Designing a minibinder for a putative zinc protease domain

The surface that the binder covers is a patchwork of strands, loops and helix on a putative ATP-dependent zinc protease domain-containing protein from Actinomycetes. Every structure here, like every shift in binding, comes from computation and not from measurement.

Target sequence: MPTPHSSSPSAVAGWREWVRLPGLGVGPVKAKLDTGARTSALHAFDLEEFERDGAPWVRFSVHPWQRSAEDAVLVESPVHDRRTVRSSTGHAQERIVVLTEIELLGQTVSTEVTLTRRDEMGFRMLVGREALRQGFLVDSGRSYLGGRPPRKVRRKNRGRAEAAVDGPA

Starting binder, 77 residues: EKLNEFKVIVVHNGKTYTFKVDVWIYKEDGETDLYVTIWLYDGKGNYIVIYDVEIFSSDYNLVYDVVDEVVKYVLSQ

A model of the two together, with the target as the first chain:
């Protein structure tokens, strides 16, 4: 009796990838793939909660580029859950969770994504193991196995770094 | 893809900071671009990524400029 193909073939991702969030209408963003984090996280700006048809909703902006507000996307989504995270100072911080699709390596998975107000140092998004378990292995020695946006598009992610690197004379 | 790896160790105000710098090279459509990933030692056996940037150049001297900028930023915190 042959072994069933019940396990999906795993795609190999690098430790960093360009991903899309089609459920939010967000184009490519640079993400860190982190098997040590359970739940994915997305850097969100201008978070506002509201109610629609008796249900909790959240409105926020996603900035796809690390050094620019260009191409920002306003998103409205139902609140899927709320999770409490404690800071290093012991202060509890509640994070809103949305359920949305992540497109990674040409595959789309539905997963929970927490909304964070904090920058993750060069990454707009963290893809956690609950998303990764749906068909991905992470190769810590490789990057961008799903490809990269065109160079012209990627320069938006750098912004005007050339001026910033030079600094004031 | 990884071209080089090196460490930068700085003592500042009695504290030792150990940065690991990974330099990556990518070639596509006649363009050669460097990427820099900078990790900071957490004091507990782990390196945590603190910066990740594409340089849009093959000029390796720009790697050192990025590293210097990030180190100065961390030390100013």
């Amino acid at each position: 009796m042959p072994t069933p193909h019940s396990s999906s073939p795993s795609a190999v991702a690098g430790w960093r990838e360009w991903v899309r969030l089609p459920g939010l209408g967000v184009g490519p963003v640079k993400a860190k793939l982190d098997t040590g984090a359970r739940t994915s996280a997305l850097h969100a700006f201008d978070l506002e909660e509201f109610e629609r048809d008796g249900a909790p909703w959240v409105r926020f902006s996603v900035h796809p580029w690390q050094r620019s507000a260009e191409d920002a996307v306003l998103v409205e989504s139902p609140v899927h859950d709320r999770r409490t995270v404690r800071s290093s100072t012991g202060h509890a911080q509640e994070r809103i969770v949305v359920l949305t699709e992540i497109e990674l390596l040409g595959q789309t998975v539905s997963t929970e994504v927490t909304l964070t107000r904090r920058d993750e140092m060069g990454f707009r998004m963290l893809v956690g193991r609950e998303a990764l378990r749906q068909g991905f292995l992470v190769d810590s020695g490789r990057s961008y196995l799903g490809g990269r946006p065109p160079r012209k598009v990627r320069r938006k992610n750098r912004g005007r770094a050339e001026a910033a690197v030079d600094g004031p004379a | 893809e990884k071209l080089n790896e090196f460490k930068v160790i700085v003592v500042h105000n009695g504290k030792t900071y150990t940065f690991k710098v990974d330099v990556w090279i990518y070639k596509e459509d006649g363009e050669t671009d460097l990427y820099v990933t900078i990790w900071l030692y957490d004091g507990k056996g782990n390196y945590i990524v603190i910066y990740d940037v594409e340089i849009f150049s093959s000029d390796y001297n720009l790697v050192y400029d990025v590293v210097d900028e990030v180190v100065k930023y961390v030390l100013s915190q």

Each variant changes the binder and is compared with the parent sequence, meaning the best design so far.

1. What does p.Ile50Val, in the binder's fourth strand, do? Predicted affinity stays about level. Isoleucine only grazes target Met121, and so does valine, so the missing carbon seems to have had little to do. The parent sequence is kept.

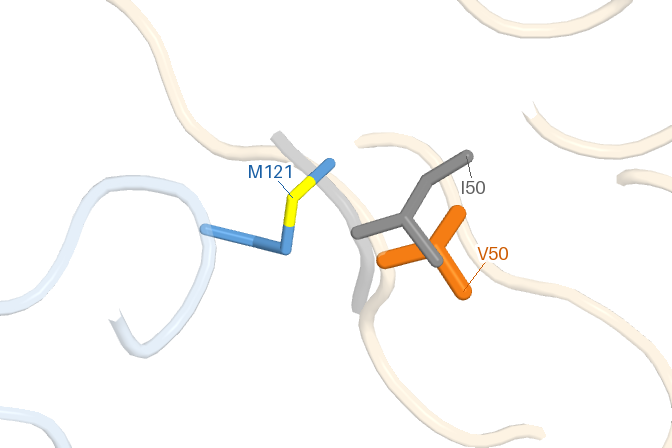
Close-up of p.Ile50Val by target Met121, with the old side chain gray, the new one orange and target residues blue. Here and below, any dashes link polar atoms that lie close in one sampled model; the text counts only contacts that most of the models share.

2. How does the neighboring change p.Tyr51Asn fare? It scores about the same, and is not adopted. Tyrosine hydrogen-bonds to target Arg67, whereas the shorter asparagine brushes Met121. That hydrogen bond appears to be dispensable.

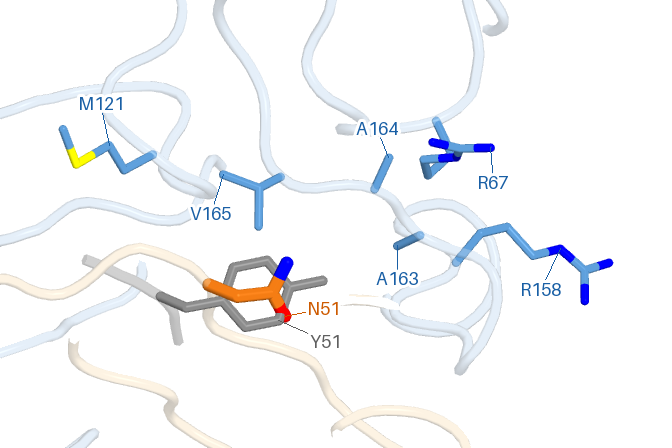
The p.Tyr51Asn site, with target residues including Arg67 and Met121.

3. What follows from p.Glu1Asp, at the start of the first strand? The modelled interface is essentially unaffected. Neither acid keeps up any contact with the target, and the charge is conserved. The parent sequence stays.

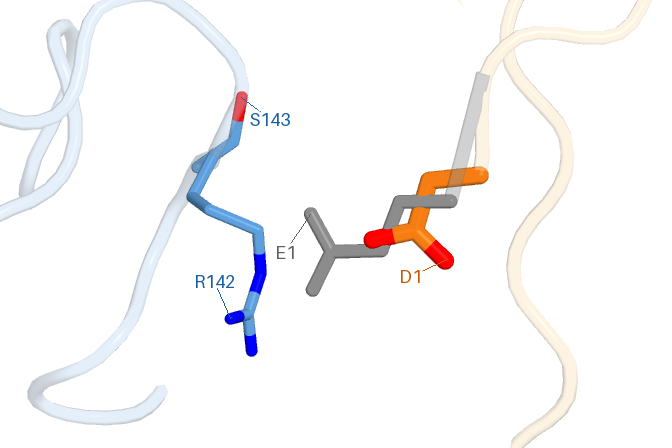
A view of p.Glu1Asp with target Arg142 and Ser143.

4. What happens with p.Glu28Arg/p.Glu54Arg/p.Phe56Arg, spanning the second strand, the fourth strand and a loop? This variant is far less likely to bind, by the model, and is dropped. In the parent sequence both glutamates form salt bridges with target Arg148, Glu54 also pairs with Arg154, and Phe56 lies against target Arg151, Arg154, Arg155 and Arg158. The variant has no reliable placement. Repulsion between arginines is a likely cause, though the three changes cannot be judged separately.

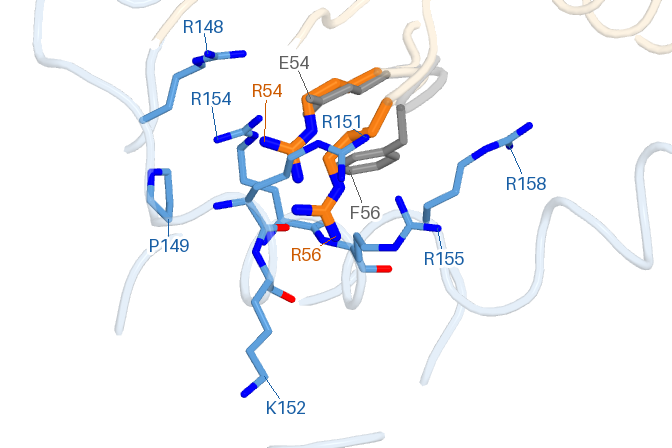
Changes p.Phe56Arg and p.Glu54Arg, overlaid on the parent pose with target Arg148, Arg151, Arg154, Arg155 and Arg158.

5. What is the effect of p.Tyr26Ile, in the second strand? The modelled interface improves, and this becomes the parent sequence. Tyrosine hydrogen-bonds to target Ser143 and rests against Tyr144 and Arg148; isoleucine keeps only the Arg148 contact. The binder shifts: its Tyr35 trades a hydrogen bond to target Arg148 for one to Tyr144, and its Glu31 loses a salt bridge to target Arg151. Perhaps the smaller, strand-friendly side chain lets the sheet settle more comfortably.

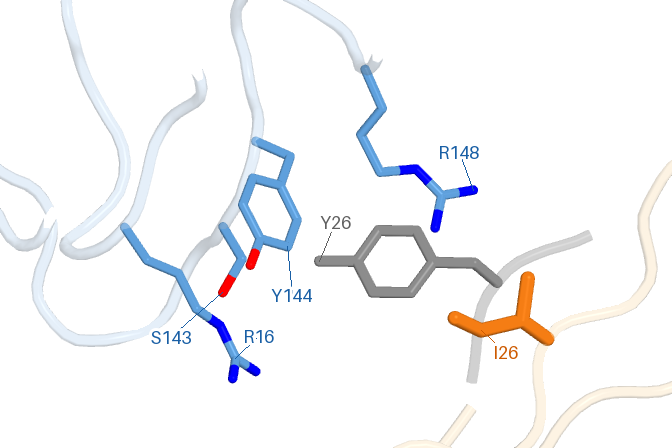
Close-up of p.Tyr26Ile with target Arg16, Ser143, Tyr144 and Arg148.

6. How does p.Glu54Leu, in the fourth strand, compare? Predicted affinity is much lower, and the glutamate stays. Glu54 bridges target Arg148 and Arg154, and with leucine the model finds no dependable binding arrangement. Leucine is similar in size but uncharged, which suggests that the negative charge anchors this part of the interface.

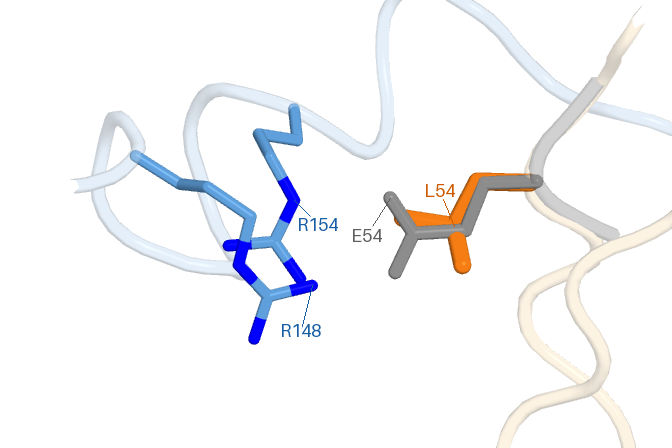
The p.Glu54Leu change, overlaid on the parent pose with target Arg148 and Arg154.

7. What about p.Asp65Ala, in the binder's helix? There is no appreciable difference in predicted binding, so the parent sequence stands. Aspartate just reaches target Ala161, and alanine has no lasting contact. So faint a touch apparently contributes little.

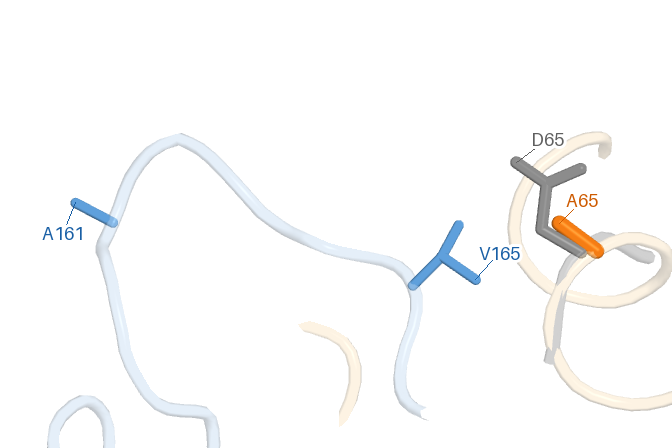
The p.Asp65Ala site with target Ala161 and Val165.

8. What comes of p.Trp24Phe/p.Ile50Val/p.Tyr51Asn, in the second and fourth strands? The variant is expected to be a stronger binder, and all three changes are carried forward. Phe24 skims target Arg16, as tryptophan does in the parent sequence, and Val50 still grazes Met121. Asn51 gives up the hydrogen bond to target Arg67 for light contact with Met121 and Gly122. These contacts do not explain the gain. Two of the changes are neutral alone on the starting sequence, but p.Trp24Phe is never tested alone, so the credit belongs to the set.

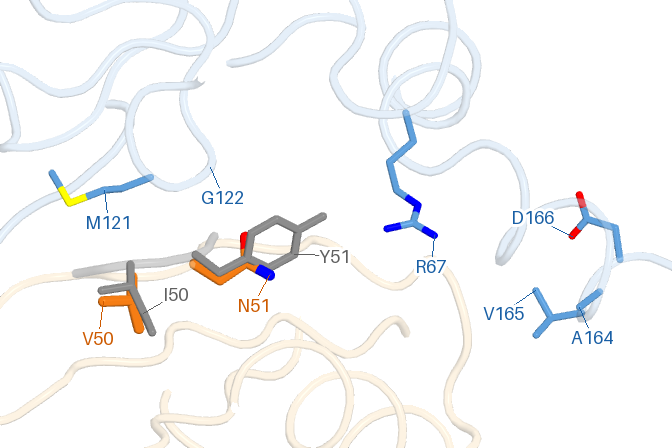
Changes p.Tyr51Asn and p.Ile50Val, with target residues including Arg67, Met121 and Gly122.

9. Where does p.Asp52Tyr, in the fourth strand, leave the design? It scores far below the parent sequence and is discarded. Asp52 forms salt bridges with target Arg16 and Lys30, hydrogen-bonds to Lys30 through the backbone, and sits against Phe123. With tyrosine, the docking becomes uncertain. A bulky neutral ring cannot balance those two positive charges and may also crowd the site.

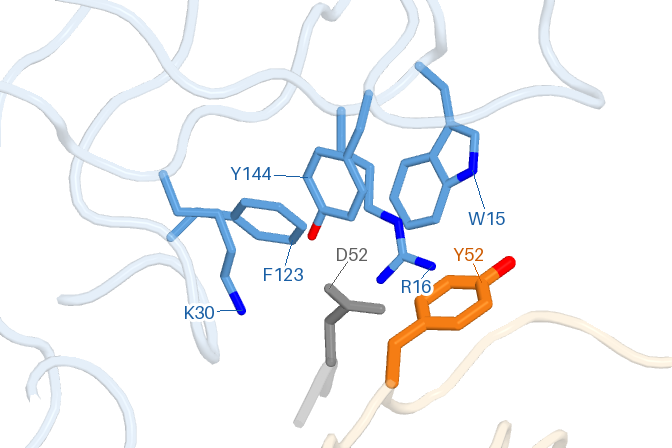
Close-up of p.Asp52Tyr with target Trp15, Arg16, Lys30, Phe123 and Tyr144.

10. How does the model treat p.Glu28Leu/p.Tyr35Arg/p.Glu54Leu, spread over three strands? The modelled interface deteriorates sharply, and none of the changes is kept. In the parent sequence both glutamates pair with target Arg148 and Arg154, while Tyr35 contacts target Arg16 and Tyr144. The variant cannot be placed with confidence. Removing two acids and adding a base probably suits this positive surface poorly, but p.Glu54Leu alone causes a large drop in variant 6, so the other two changes remain unjudged.

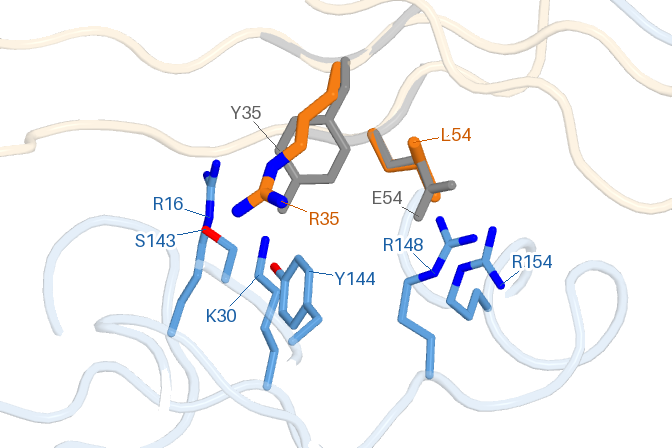
Changes p.Glu54Leu and p.Tyr35Arg, overlaid on the parent pose with target Arg16, Lys30, Tyr144, Arg148 and Arg154.

11. What does p.Glu28Met do in the second strand? A weaker binder is expected, so Glu28 remains. The glutamate forms salt bridges with target Arg148 and Arg154 and leans on Arg151; methionine merely rests against Arg148. Binder Phe56 gains a backbone hydrogen bond to target Arg151, but this seems too little to replace the charge pairing.

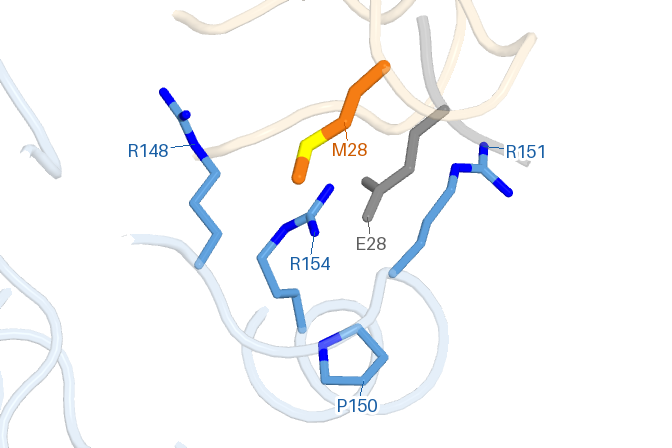
A view of p.Glu28Met with target Arg148, Pro150, Arg151 and Arg154.

12. What is the result of p.Tyr35Glu, in the third strand? Predicted affinity is lower, and the tyrosine is retained. Glutamate keeps the hydrogen bond to target Tyr144 and adds a salt bridge to Arg16, but loses the ring's packing against both. Elsewhere, binder Glu28 and Glu31 gain polar contacts with target Arg151, while Glu28 loses its salt bridge to target Arg148 and binder Glu69 loses one to target Arg67. The ring's broad contact may be worth more here than another charge pair.

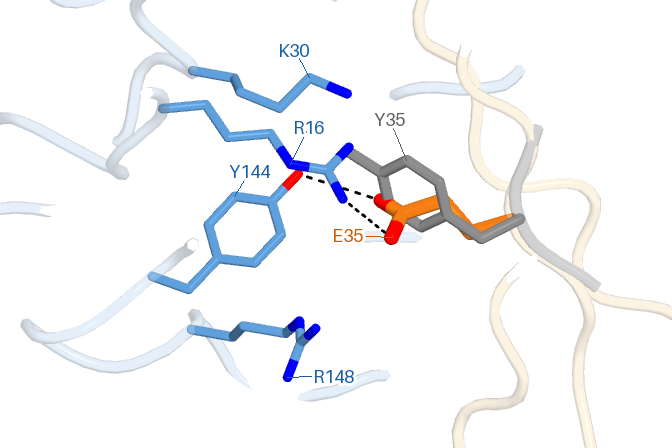
The p.Tyr35Glu site with target Arg16, Lys30, Tyr144 and Arg148.

13. How does p.Ile26Asp/p.Tyr35Glu/p.Phe56Glu, in two strands and a loop, turn out? By the model it is much less likely to bind, and the parent sequence is kept. Asp26 forms a salt bridge with target Arg148, which isoleucine only brushes, and Glu35 pairs with target Arg16 and Arg148. However, Glu56 contacts only target Arg155, where phenylalanine spans four arginines. Aromatic rings pack well against arginine side chains, so losing two rings may outweigh the new salt bridges. The shares of the changes at 26 and 56 are unknown.

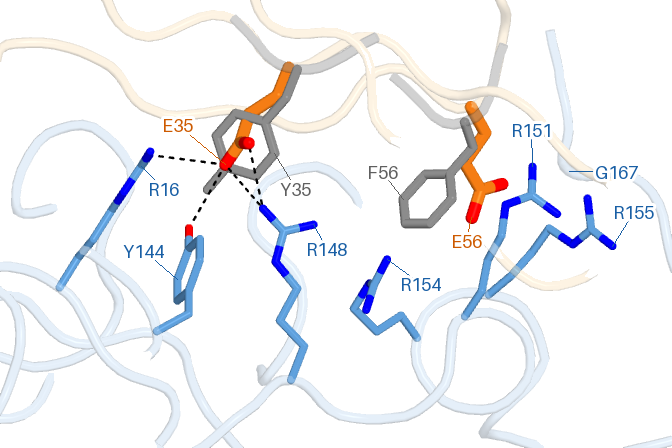
Changes p.Phe56Glu and p.Tyr35Glu, with target Arg16, Tyr144, Arg148, Arg151, Arg154 and Arg155.

14. What does p.Val70Ala bring to the binder's helix? It scores above the parent sequence and replaces it. Valine has no persistent target contact, and alanine lightly touches target Met121, which hardly explains the gain. Alanine favors helices, and its small size may let this one sit closer to the target's loop.

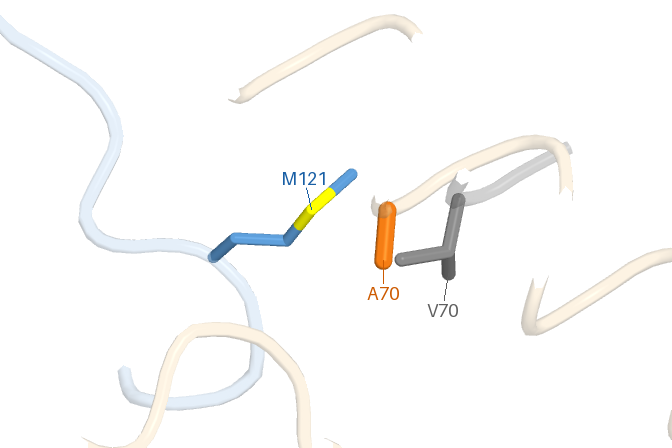
Close-up of p.Val70Ala with target Met121.

15. And p.Ala70Tyr, at the same position? The modelled interface deteriorates, so alanine stays. Tyrosine loses the light touch on target Met121 without finding another partner, and binder Asn51 loses its packing against Met121 too. Since alanine scores above both valine and tyrosine, bulk here may disturb the local fit.

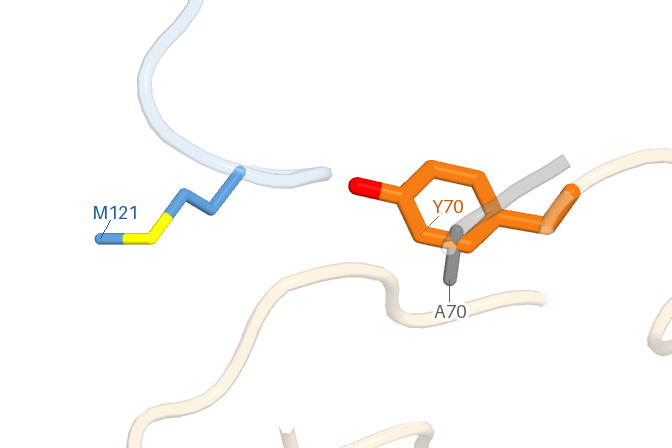
Close-up of p.Ala70Tyr with target Met121.

The best design is variant 14, carrying p.Trp24Phe/p.Tyr26Ile/p.Ile50Val/p.Tyr51Asn/p.Val70Ala. It is expected to be a much stronger binder than the starting sequence, and its interface is modelled with confidence.

Final binder: EKLNEFKVIVVHNGKTYTFKVDVFIIKEDGETDLYVTIWLYDGKGNYIVVNDVEIFSSDYNLVYDVVDEAVKYVLSQ

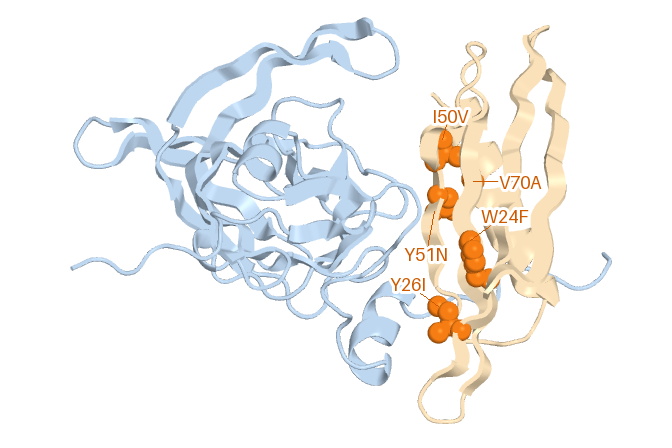
The whole final complex, with the target pale blue, the binder pale orange and side chains that differ from the start as orange spheres.

For this arginine-rich target, the predictions favor a sheet with acids at particular places. Binder Asp52, paired with target Arg16 and Lys30, and binder Glu54, paired with target Arg148 and Arg154, matter most among the positions tested singly. Binder Glu28 adds support at target Arg154. Rings belong beside them: binder Tyr35 against target Arg16 and Tyr144, and probably binder Phe56 across the target's helical arginines, although it is never changed alone. Binder Thr37, Trp39 and Val49 cover target Trp15, and binder Asp33 pairs with target Arg151, but these positions are untested.

At the margins the predictions favor smaller side chains: isoleucine at 26, alanine at 70, and Phe24, Val50 and Asn51 as a set. They argue against neutralizing the key acids, adding arginines opposite the target's own, putting bulk at 70, or trading well-packed rings for extra negative charge.